A phenylalanine flanked by two glycines marks one loop of the binding site on the 14 kDa phosphohistidine phosphatase of Plectus sambesii. Beside that loop, the site runs across strands and a helix. The binder is an antibody Fv with a heavy and a light chain.

Target sequence: MDSVENVDIDGSGKFKYILIKVTDKTGKDSKFIVRGYGRCEFHDKIMEEVTSALGDKYTLDCVGGGKIVHHPDKKQMAVFGESQGFGQADHAKSIEILKKRYPDYSFSQEEAKE

Starting Fv: VH: EVQLVQSGAEVKKPGASVKVSCKASGYTFTNFYMYWVRQAPGQGLEWIGEIYPRNGEANFNEKFKSRATLTVDTSTSTAYLELSSLRSEDTAVYYCARLGGPTYWGQGTLVTVSS VL: DIQMTQSPSSLSASVGDRVTITCKASQNVDTLVAWFQQKPGKAPKGLIYSAKLLQSGVPSRFSGSGSGTDFTLTISSLQPEDFATYYCQQYLSNSWTFGQGTKVEIK

The predicted pose of the binder on its target:
Amino acid sequence: MDSVENVDIDGSGKFKYILIKVTDKTGKDSKFIVRGYGRCEFHDKIMEEVTSALGDKYTLDCVGGGKIVHHPDKKQMAVFGESQGFGQADHAKSIEILKKRYPDYSFSQEEAKE
Amino acid sequence: EVQLVQSGAEVKKPGASVKVSCKASGYTFTNFYMYWVRQAPGQGLEWIGEIYPRNGEANFNEKFKSRATLTVDTSTSTAYLELSSLRSEDTAVYYCARLGGPTYWGQGTLVTVSS
Amino acid sequence: DIQMTQSPSSLSASVGDRVTITCKASQNVDTLVAWFQQKPGKAPKGLIYSAKLLQSGVPSRFSGSGSGTDFTLTISSLQPEDFATYYCQQYLSNSWTFGQGTKVEIK
């Protein structure tokens, strides 16, 4: 489980993301991970890529989706929205995970104007 | 529109097997686990197992592990539950359900086991 | 297994009443709790997921709250179509477990 990155997202820009529950094959050890990529036009594509990378070793459940706007120059992230197929993620949970990777960032659950 | 449409009611004798189908539509079948749950008359809901349609890998409640089989046919977007060595206490409504944030349920399949 | 204990097991209420149903998990399930409505002879219908997120098409009089072990479903103004049995469910574990149900009856 430690080899699975908690966060893997694009370094900047606006892109779709999903929140995934990862469970080991024993069913006893689980954690949440955040994945989001501008190269993925649909939330389903993110899930396909993550499953291709991790699905042989882990059980993967997408528990919601949305979008991220990543402003590395301002150290800001917005985490908001929903996936048509996966529903809305618990963005507060996603932000808890992101804060550990980006401890000096400010986070919001609303897309800023501008 | 997510829809799960199950096969019709079945009547079985003790010792027989039953195979219940669940046809999915309105979403990408291979990206979502399919869960199976049952409800005996007057009882609560009981988890049977889950299957990941992309690779066919299944996990089971220990209670059912020796008697239950989960399969999928990705060409028809259909999941199947087969339960063998049926007993009277297996009389229940059997449901398929899809988790993906929200959960969507099939309409249920009544399986009656009687001599 | 993670046990889910609902209370009350039944209640009587009038149209327009505020109804509160609680669910307690035997261990921390984070926010991975769902609530379902079931009418006699029908499949469960999803209401709430992730403890607080309203499923599409569900009226806004339904709301959910909680995290960890204590969870609540609230119906702010009960309607005639809301007389049903309600279940909570944890899905943190792949081994899904359900509360025993709460029957909401007309007074």

Residues are numbered sequentially along each chain, not by an antibody scheme. All structures and effects here come from computer predictions, and none has been measured. Each step mutates the parent, meaning the best design up to that point.

## Step 1: Position 33 in both chains

Q: What does heavy Tyr33→Phe / light Val33→Leu do?

A: It is predicted to weaken binding greatly. In the parent, heavy Tyr33 of CDR-H1 rests against target Thr59 and Leu60, while light Val33 has no steady contact with the target. The variant cannot be placed reliably, so the lost hydroxyl and the larger aliphatic side chain cannot be judged separately.

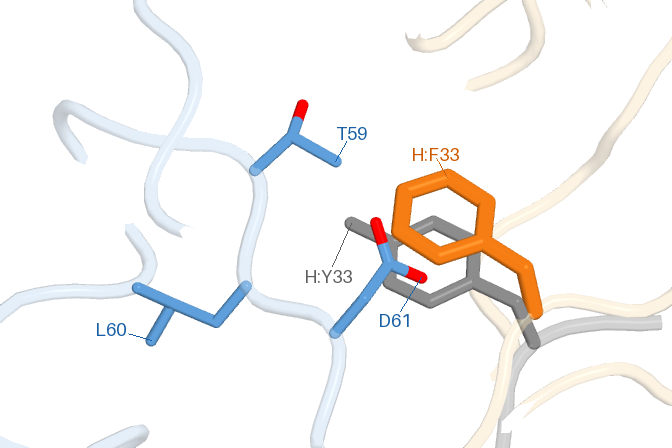
Heavy Tyr33→Phe, overlaid on the parent's pose near target Thr59, Leu60 and Asp61, with the old side chain gray, the new one orange and target residues blue. Here and below, any dashes link polar atoms that lie close in one sampled model; only those that persist from model to model count as bonds in the text.

## Step 2: Facing the strands

Q: How does heavy Tyr33→Asp / heavy Glu50→Thr / light Asn94→His fare?

A: Predicted binding falls sharply, and no dependable pose emerges. Heavy Glu50 and light Asn94 only graze the target in the parent. Aspartate at heavy 33 removes the ring covering target Thr59 and Leu60 and brings a negative charge near Asp61, a plausible but unisolated cause.

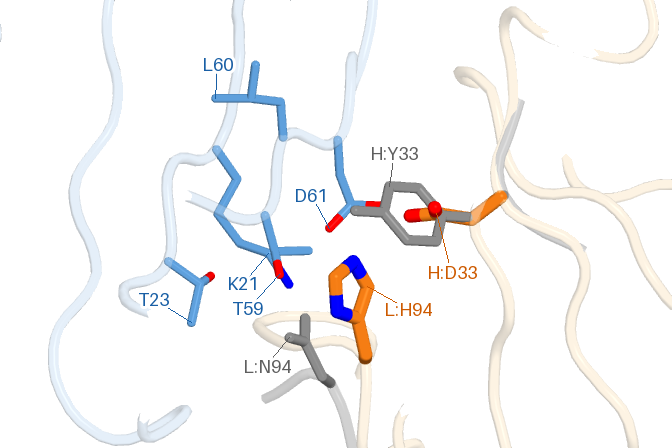
Light Asn94→His and heavy Tyr33→Asp, overlaid on the parent's pose beside target Lys21, Thr23, Thr59, Leu60 and Asp61.

## Step 3: Across the heavy loops

Q: What follows from heavy Thr28→Arg / heavy Arg54→Lys / heavy Gly101→Ser?

A: The set is predicted to weaken binding severely. In the parent, heavy Thr28 hydrogen-bonds to target Asp44, heavy Arg54 brushes Glu48 and Thr51, and heavy Gly101 bonds backbone to backbone with Cys62. The variant's placement is too uncertain to show which mutation matters.

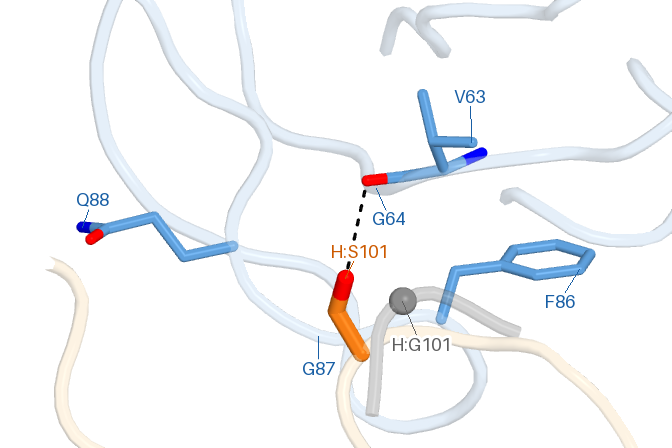
Heavy Gly101→Ser with target Val63, Gly64, Phe86, Gly87 and Gln88.

## Step 4: CDR-H1 and CDR-L2

Q: What is the effect of heavy Tyr33→Phe / light Ser50→His?

A: A large loss of binding is predicted. Light Ser50 just reaches target Val63, and histidine puts a ring there while heavy 33 loses its hydroxyl near Thr59. Without a trustworthy pose, the contacts offer no explanation. The starting design remains the parent.

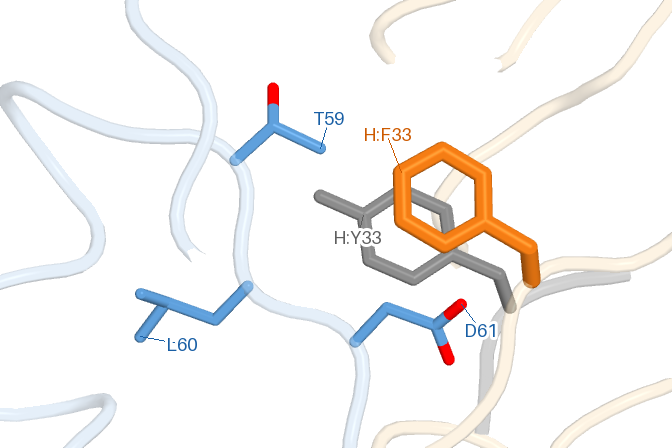
Heavy Tyr33→Phe beside target Thr59, Leu60 and Asp61.

## Step 5: A leucine in CDR-L1

Q: What does light Leu32→Tyr do on its own?

A: This mutation is predicted to weaken binding markedly. The leucine makes a hydrophobic contact with the target's Phe32, and with tyrosine the complex has no well-defined arrangement. A longer, rigid side chain with a polar tip may fit this spot poorly.

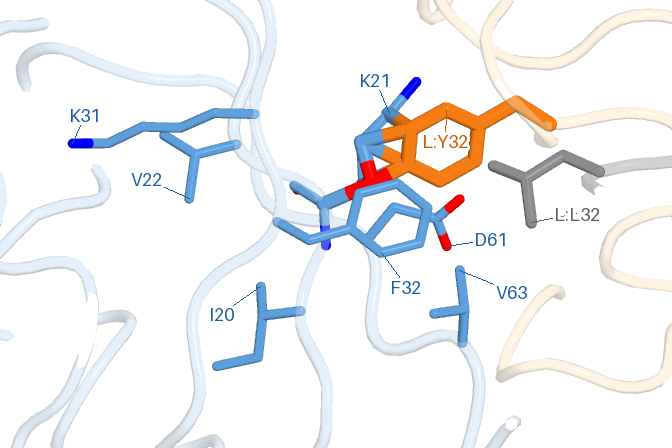
Light Leu32→Tyr among target Ile20, Lys21, Val22, Lys31, Phe32, Asp61 and Val63.

## Step 6: CDR-H1 and CDR-H3

Q: Where does heavy Thr28→Asp / heavy Gly101→Phe lead?

A: It leads to much weaker predicted binding and an unresolved pose. Aspartate at heavy 28 could repel target Asp44, the threonine's hydrogen-bond partner. Phenylalanine at heavy 101 could crowd a place where the backbone comes close to target Cys62. Either might be responsible.

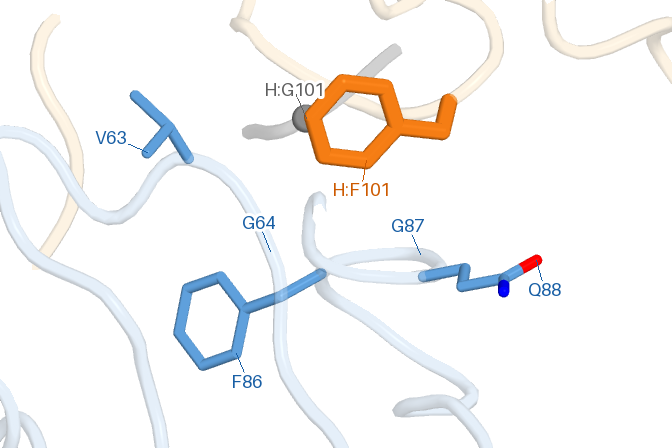
Heavy Gly101→Phe, overlaid on the parent's pose near target Val63, Gly64, Phe86, Gly87 and Gln88.

## Step 7: Around the glycine-rich loop

Q: What comes of heavy Phe32→Asp / light Leu53→Arg / light Tyr91→Phe?

A: Binding is expected to weaken greatly. In the parent, heavy Phe32 lies against target Phe86, light Leu53 against Gln88, and the backbone of light Tyr91 bonds to Lys21. Replacing nonpolar packing surfaces with charges is probably costly, though the variant gives no reliable structure to check this.

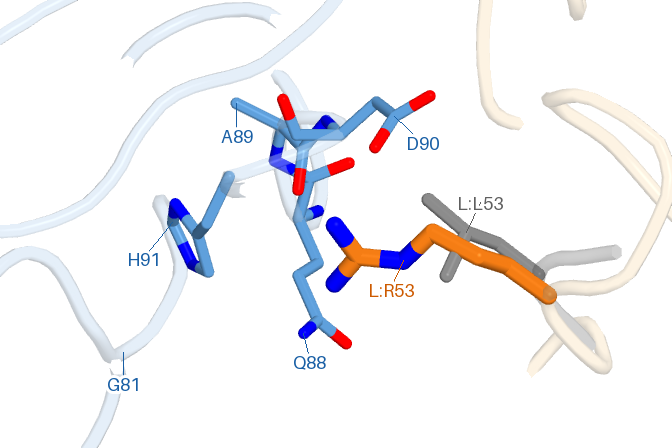
Light Leu53→Arg, overlaid on the parent's pose near target Gly81, Gln88, Ala89, Asp90 and His91.

## Step 8: CDR-H2, CDR-H3 and CDR-L2

Q: What does heavy Arg54→Phe / heavy Leu99→Arg / light Ser50→His do?

A: It is predicted to strengthen binding greatly, and the variant becomes the parent. Heavy Phe54 settles against Thr51 and Gly55 on the target's helix, which arginine only skimmed. A glycine leaves an open surface that can suit a flat ring. Light His50 hydrogen-bonds to the backbones of target Val63 and Gln88 and packs against Val63 and Ala89, well beyond serine's reach. Heavy Arg99, like the leucine, only grazes target Asp61.

Elsewhere, heavy Tyr52 shifts its packing from target Thr51 to Thr59 and Leu60, and heavy Asn55 bonds to the Gly55 backbone. Heavy Gly101 loses its bond to Cys62, and light Lys52 its salt bridge to Asp90. The new rings look useful, but the credit belongs to the set.

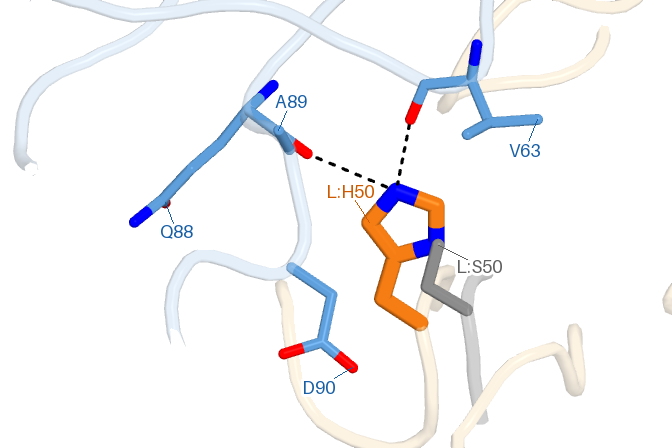
Light Ser50→His with target Val63, Gln88, Ala89 and Asp90.

## Step 9: Neighbours in CDR-L3

Q: How does light Leu92→Lys / light Ser93→Pro turn out?

A: Predicted binding drops steeply, with no credible pose. Light Leu92 touches target Phe32 and bonds to Lys21 through its backbone, while light Ser93 only brushes Lys21. Lysine could repel that positive charge, and proline could bend the loop out of bonding position.

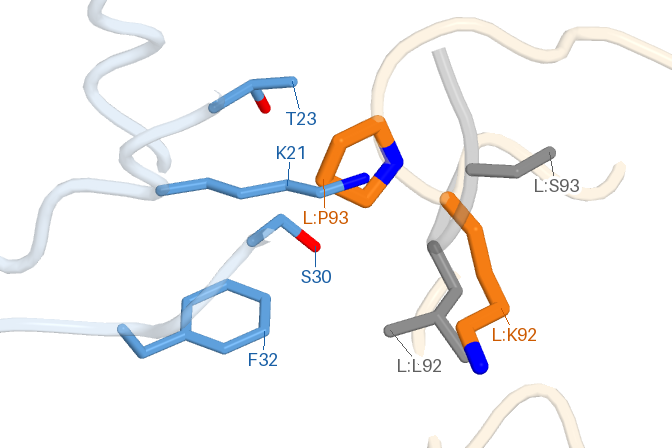
Light Leu92→Lys and Ser93→Pro, overlaid on the parent's pose near target Lys21, Thr23, Ser30 and Phe32.

## Step 10: The hydroxyl at heavy 33

Q: What does heavy Tyr33→Phe do alone in this parent?

A: It is predicted to strengthen binding and is carried forward. The tyrosine hydrogen-bonds to target Thr59 and lies over Thr59, Leu60 and Asp61. Phenylalanine gives up the bond and the Leu60 contact but keeps the remaining packing, and heavy Pro102 gains contact with target Gly87.

The ring thus seems to matter more here than the hydroxyl. The same mutation accompanied large predicted losses in steps 1 and 4, so its value apparently depends on the surrounding sequence.

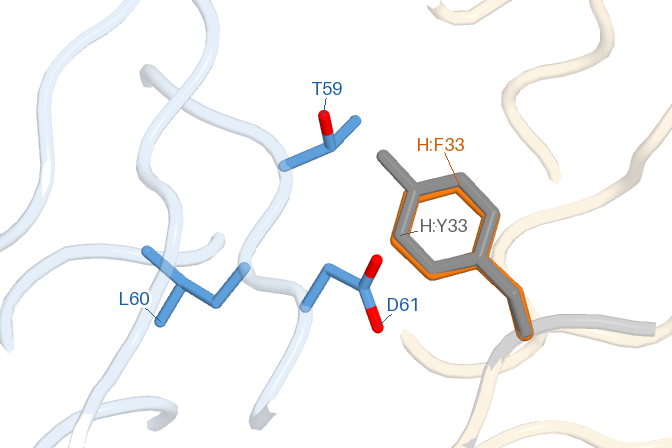
Heavy Tyr33→Phe against target Thr59, Leu60 and Asp61.

## Step 11: Aromatics in both chains

Q: What results from heavy Tyr52→Asn / light Leu32→Phe / light Tyr91→Leu?

A: The combination is predicted to weaken binding considerably. Asparagine loses the packing of heavy Tyr52 against target Thr59 and Leu60, and light 91 loses its faint contact with Lys21. Light Phe32 keeps touching target Phe32 and adds Val63.

Heavy Tyr35 and Arg99 gain contacts with target Asp61, but heavy Phe54, Glu57 and Pro102 let go of Gly55, Lys25 and Gly87, respectively. Losing the ring at heavy 52 is a likely contributor, though it is not tested alone.

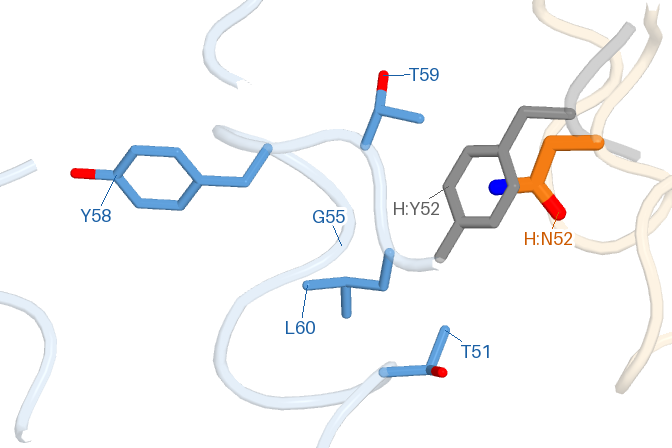
Heavy Tyr52→Asn near target Thr51, Gly55, Tyr58, Thr59 and Leu60.

## Step 12: Serines in the heavy chain

Q: What is the effect of heavy Asn55→Ser / heavy Gly101→Ser?

A: Stronger binding is predicted, and this variant becomes the parent. Heavy Ser55 only grazes target Gly55, whose backbone the asparagine bonded. At heavy 101, the backbone hydrogen bond moves from target Phe86 to Gly85.

Heavy Thr28 also loses its bond to Asp44, heavy Asn31 its contact with Phe86, and heavy Pro102 its contact with Gly87. These changes do not explain the gain.

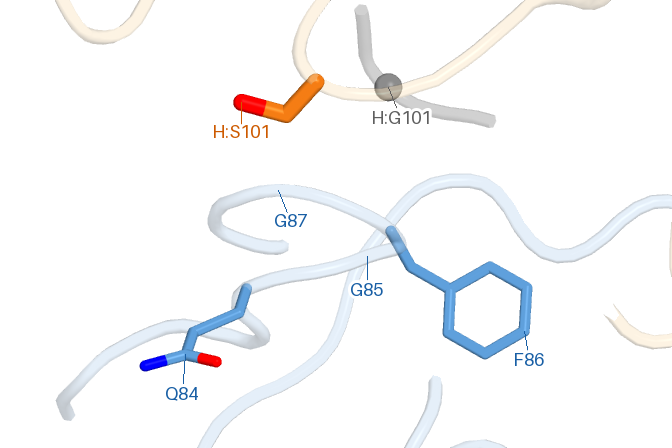
Heavy Gly101→Ser near target Gln84, Gly85, Phe86 and Gly87, with the old binder overlaid on the new pose.

## Step 13: CDR-L1 and CDR-L3

Q: How does light Leu32→Ala / light Ser93→Asp / light Asn94→Ser fare?

A: It is predicted to weaken binding drastically, and the pose becomes uncertain. In this parent, light Leu32 has no steady target contact, light Ser93 skims target Lys21, and light Asn94 skims Lys21, Thr23 and Gly27. Such light contacts do not account for the loss, so these residues may help shape their loops.

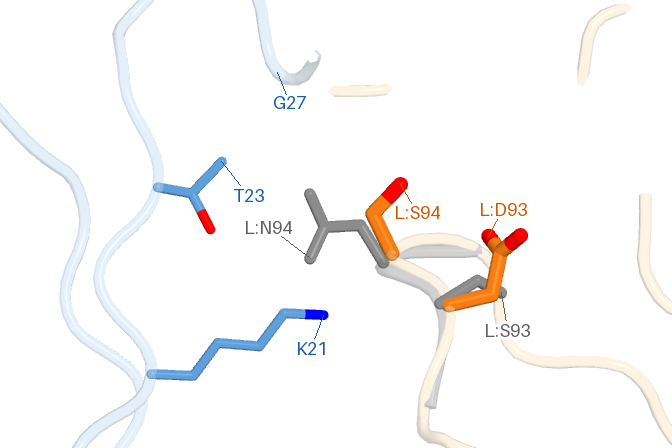
Light Asn94→Ser and Ser93→Asp, overlaid on the parent's pose near target Lys21, Thr23 and Gly27.

## Step 14: Light position 33

Q: What does light Val33→Leu do by itself?

A: Predicted binding is essentially unchanged, and the parent stays. Neither side chain makes a steady contact with the target, consistent with a conservative mutation having little effect in this background.

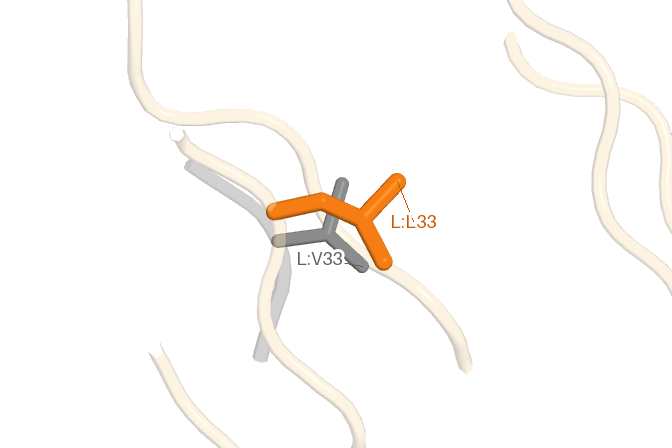
Light Val33→Leu, with no target residue close enough to be drawn.

## Step 15: CDR-H3 and CDR-L1

Q: What follows from heavy Ser101→Gly / light Thr31→Tyr?

A: The pair leaves predicted binding about the same and is not kept. The backbone bond of heavy 101 returns from target Gly85 to Phe86, and heavy Arg98 picks up the Gly85 backbone. Light Tyr31 leans against target Asp90, which threonine hardly reached. The mutations may each be neutral or may offset one another.

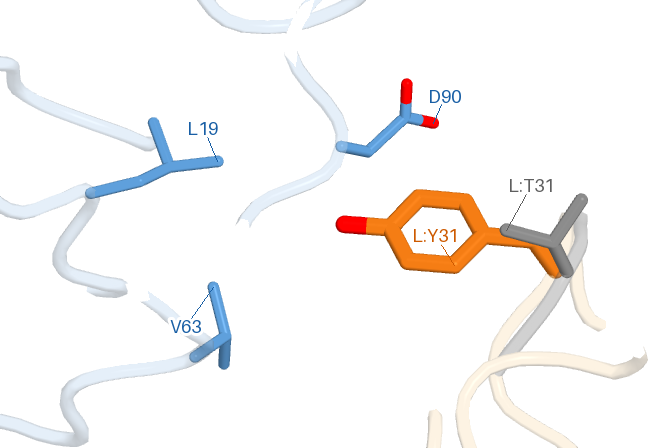
Light Thr31→Tyr near target Leu19, Val63 and Asp90.

## Step 16: Positive charges in CDR-H1

Q: What does heavy Thr28→Lys / heavy Phe33→Arg do?

A: It is predicted to weaken binding substantially. Heavy Lys28 still touches target Glu48 but lacks the hydrogen bond that threonine makes in this parent. Heavy Arg33 retains contact with Asp61 and loses Thr59, as does heavy Glu57, while heavy Asn31 regains Phe86. Neither new charge forms a salt bridge, so a nearby acidic residue does not seem enough to justify a basic side chain.

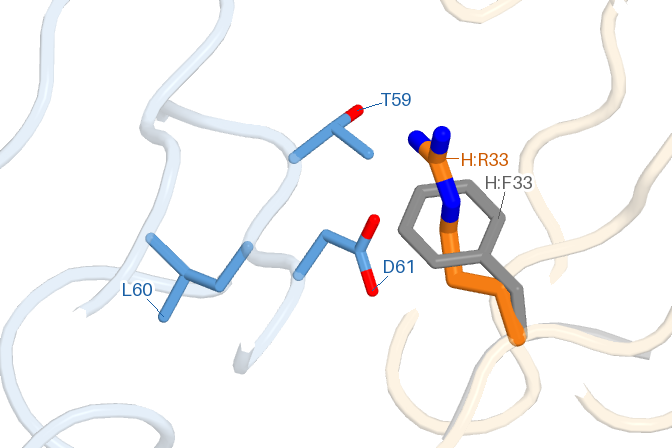
Heavy Phe33→Arg beside target Thr59, Leu60 and Asp61.

## The resulting design

The best design is the one from step 12, with a confidently modelled interface and much stronger predicted binding than the start. It carries heavy Tyr33→Phe / Arg54→Phe / Asn55→Ser / Leu99→Arg / Gly101→Ser and light Ser50→His.

Final Fv: VH: EVQLVQSGAEVKKPGASVKVSCKASGYTFTNFFMYWVRQAPGQGLEWIGEIYPFSGEANFNEKFKSRATLTVDTSTSTAYLELSSLRSEDTAVYYCARRGSPTYWGQGTLVTVSS VL: DIQMTQSPSSLSASVGDRVTITCKASQNVDTLVAWFQQKPGKAPKGLIYHAKLLQSGVPSRFSGSGSGTDFTLTISSLQPEDFATYYCQQYLSNSWTFGQGTKVEIK

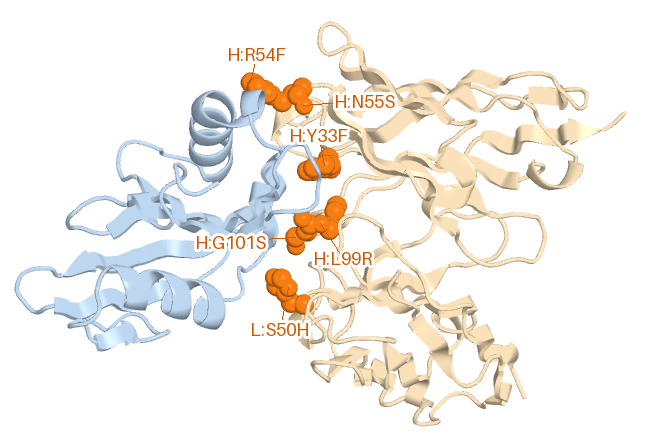
The whole final complex, with the target pale blue, the binder pale orange and side chains that differ from the start as orange spheres.

## What this target wants

The predictions favor aromatic rings along the target's strand and helix: heavy Phe33 over Thr59 and Asp61, heavy Tyr52 over Thr59 and Leu60, and heavy Phe54 over Thr51 and Gly55. In the final model, heavy Arg99 forms a salt bridge with target Asp61 and bonds to the Cys62 backbone. Heavy Thr28 and Asn31 add short polar links to Glu48 and the Asp44 backbone.

Around the target's glycine-rich loop, they favor packing combined with hydrogen bonds to the backbone. Heavy Phe32 meets Phe86, light Leu53 meets Gln88, light Tyr49 bonds to Gln88, and light His50 bridges Val63 and Gln88. A small residue, serine or glycine, lets heavy 101 bond to this loop. At the edge, the backbone of light Leu92 holds target Lys21.

The predictions disfavor tyrosine at light 32. They also disfavor variants with charges at heavy 28, 32 or 33 or light 53 or 92, a bulky heavy 101, a small heavy 52 or an altered CDR-L3, although these were tried only in combinations.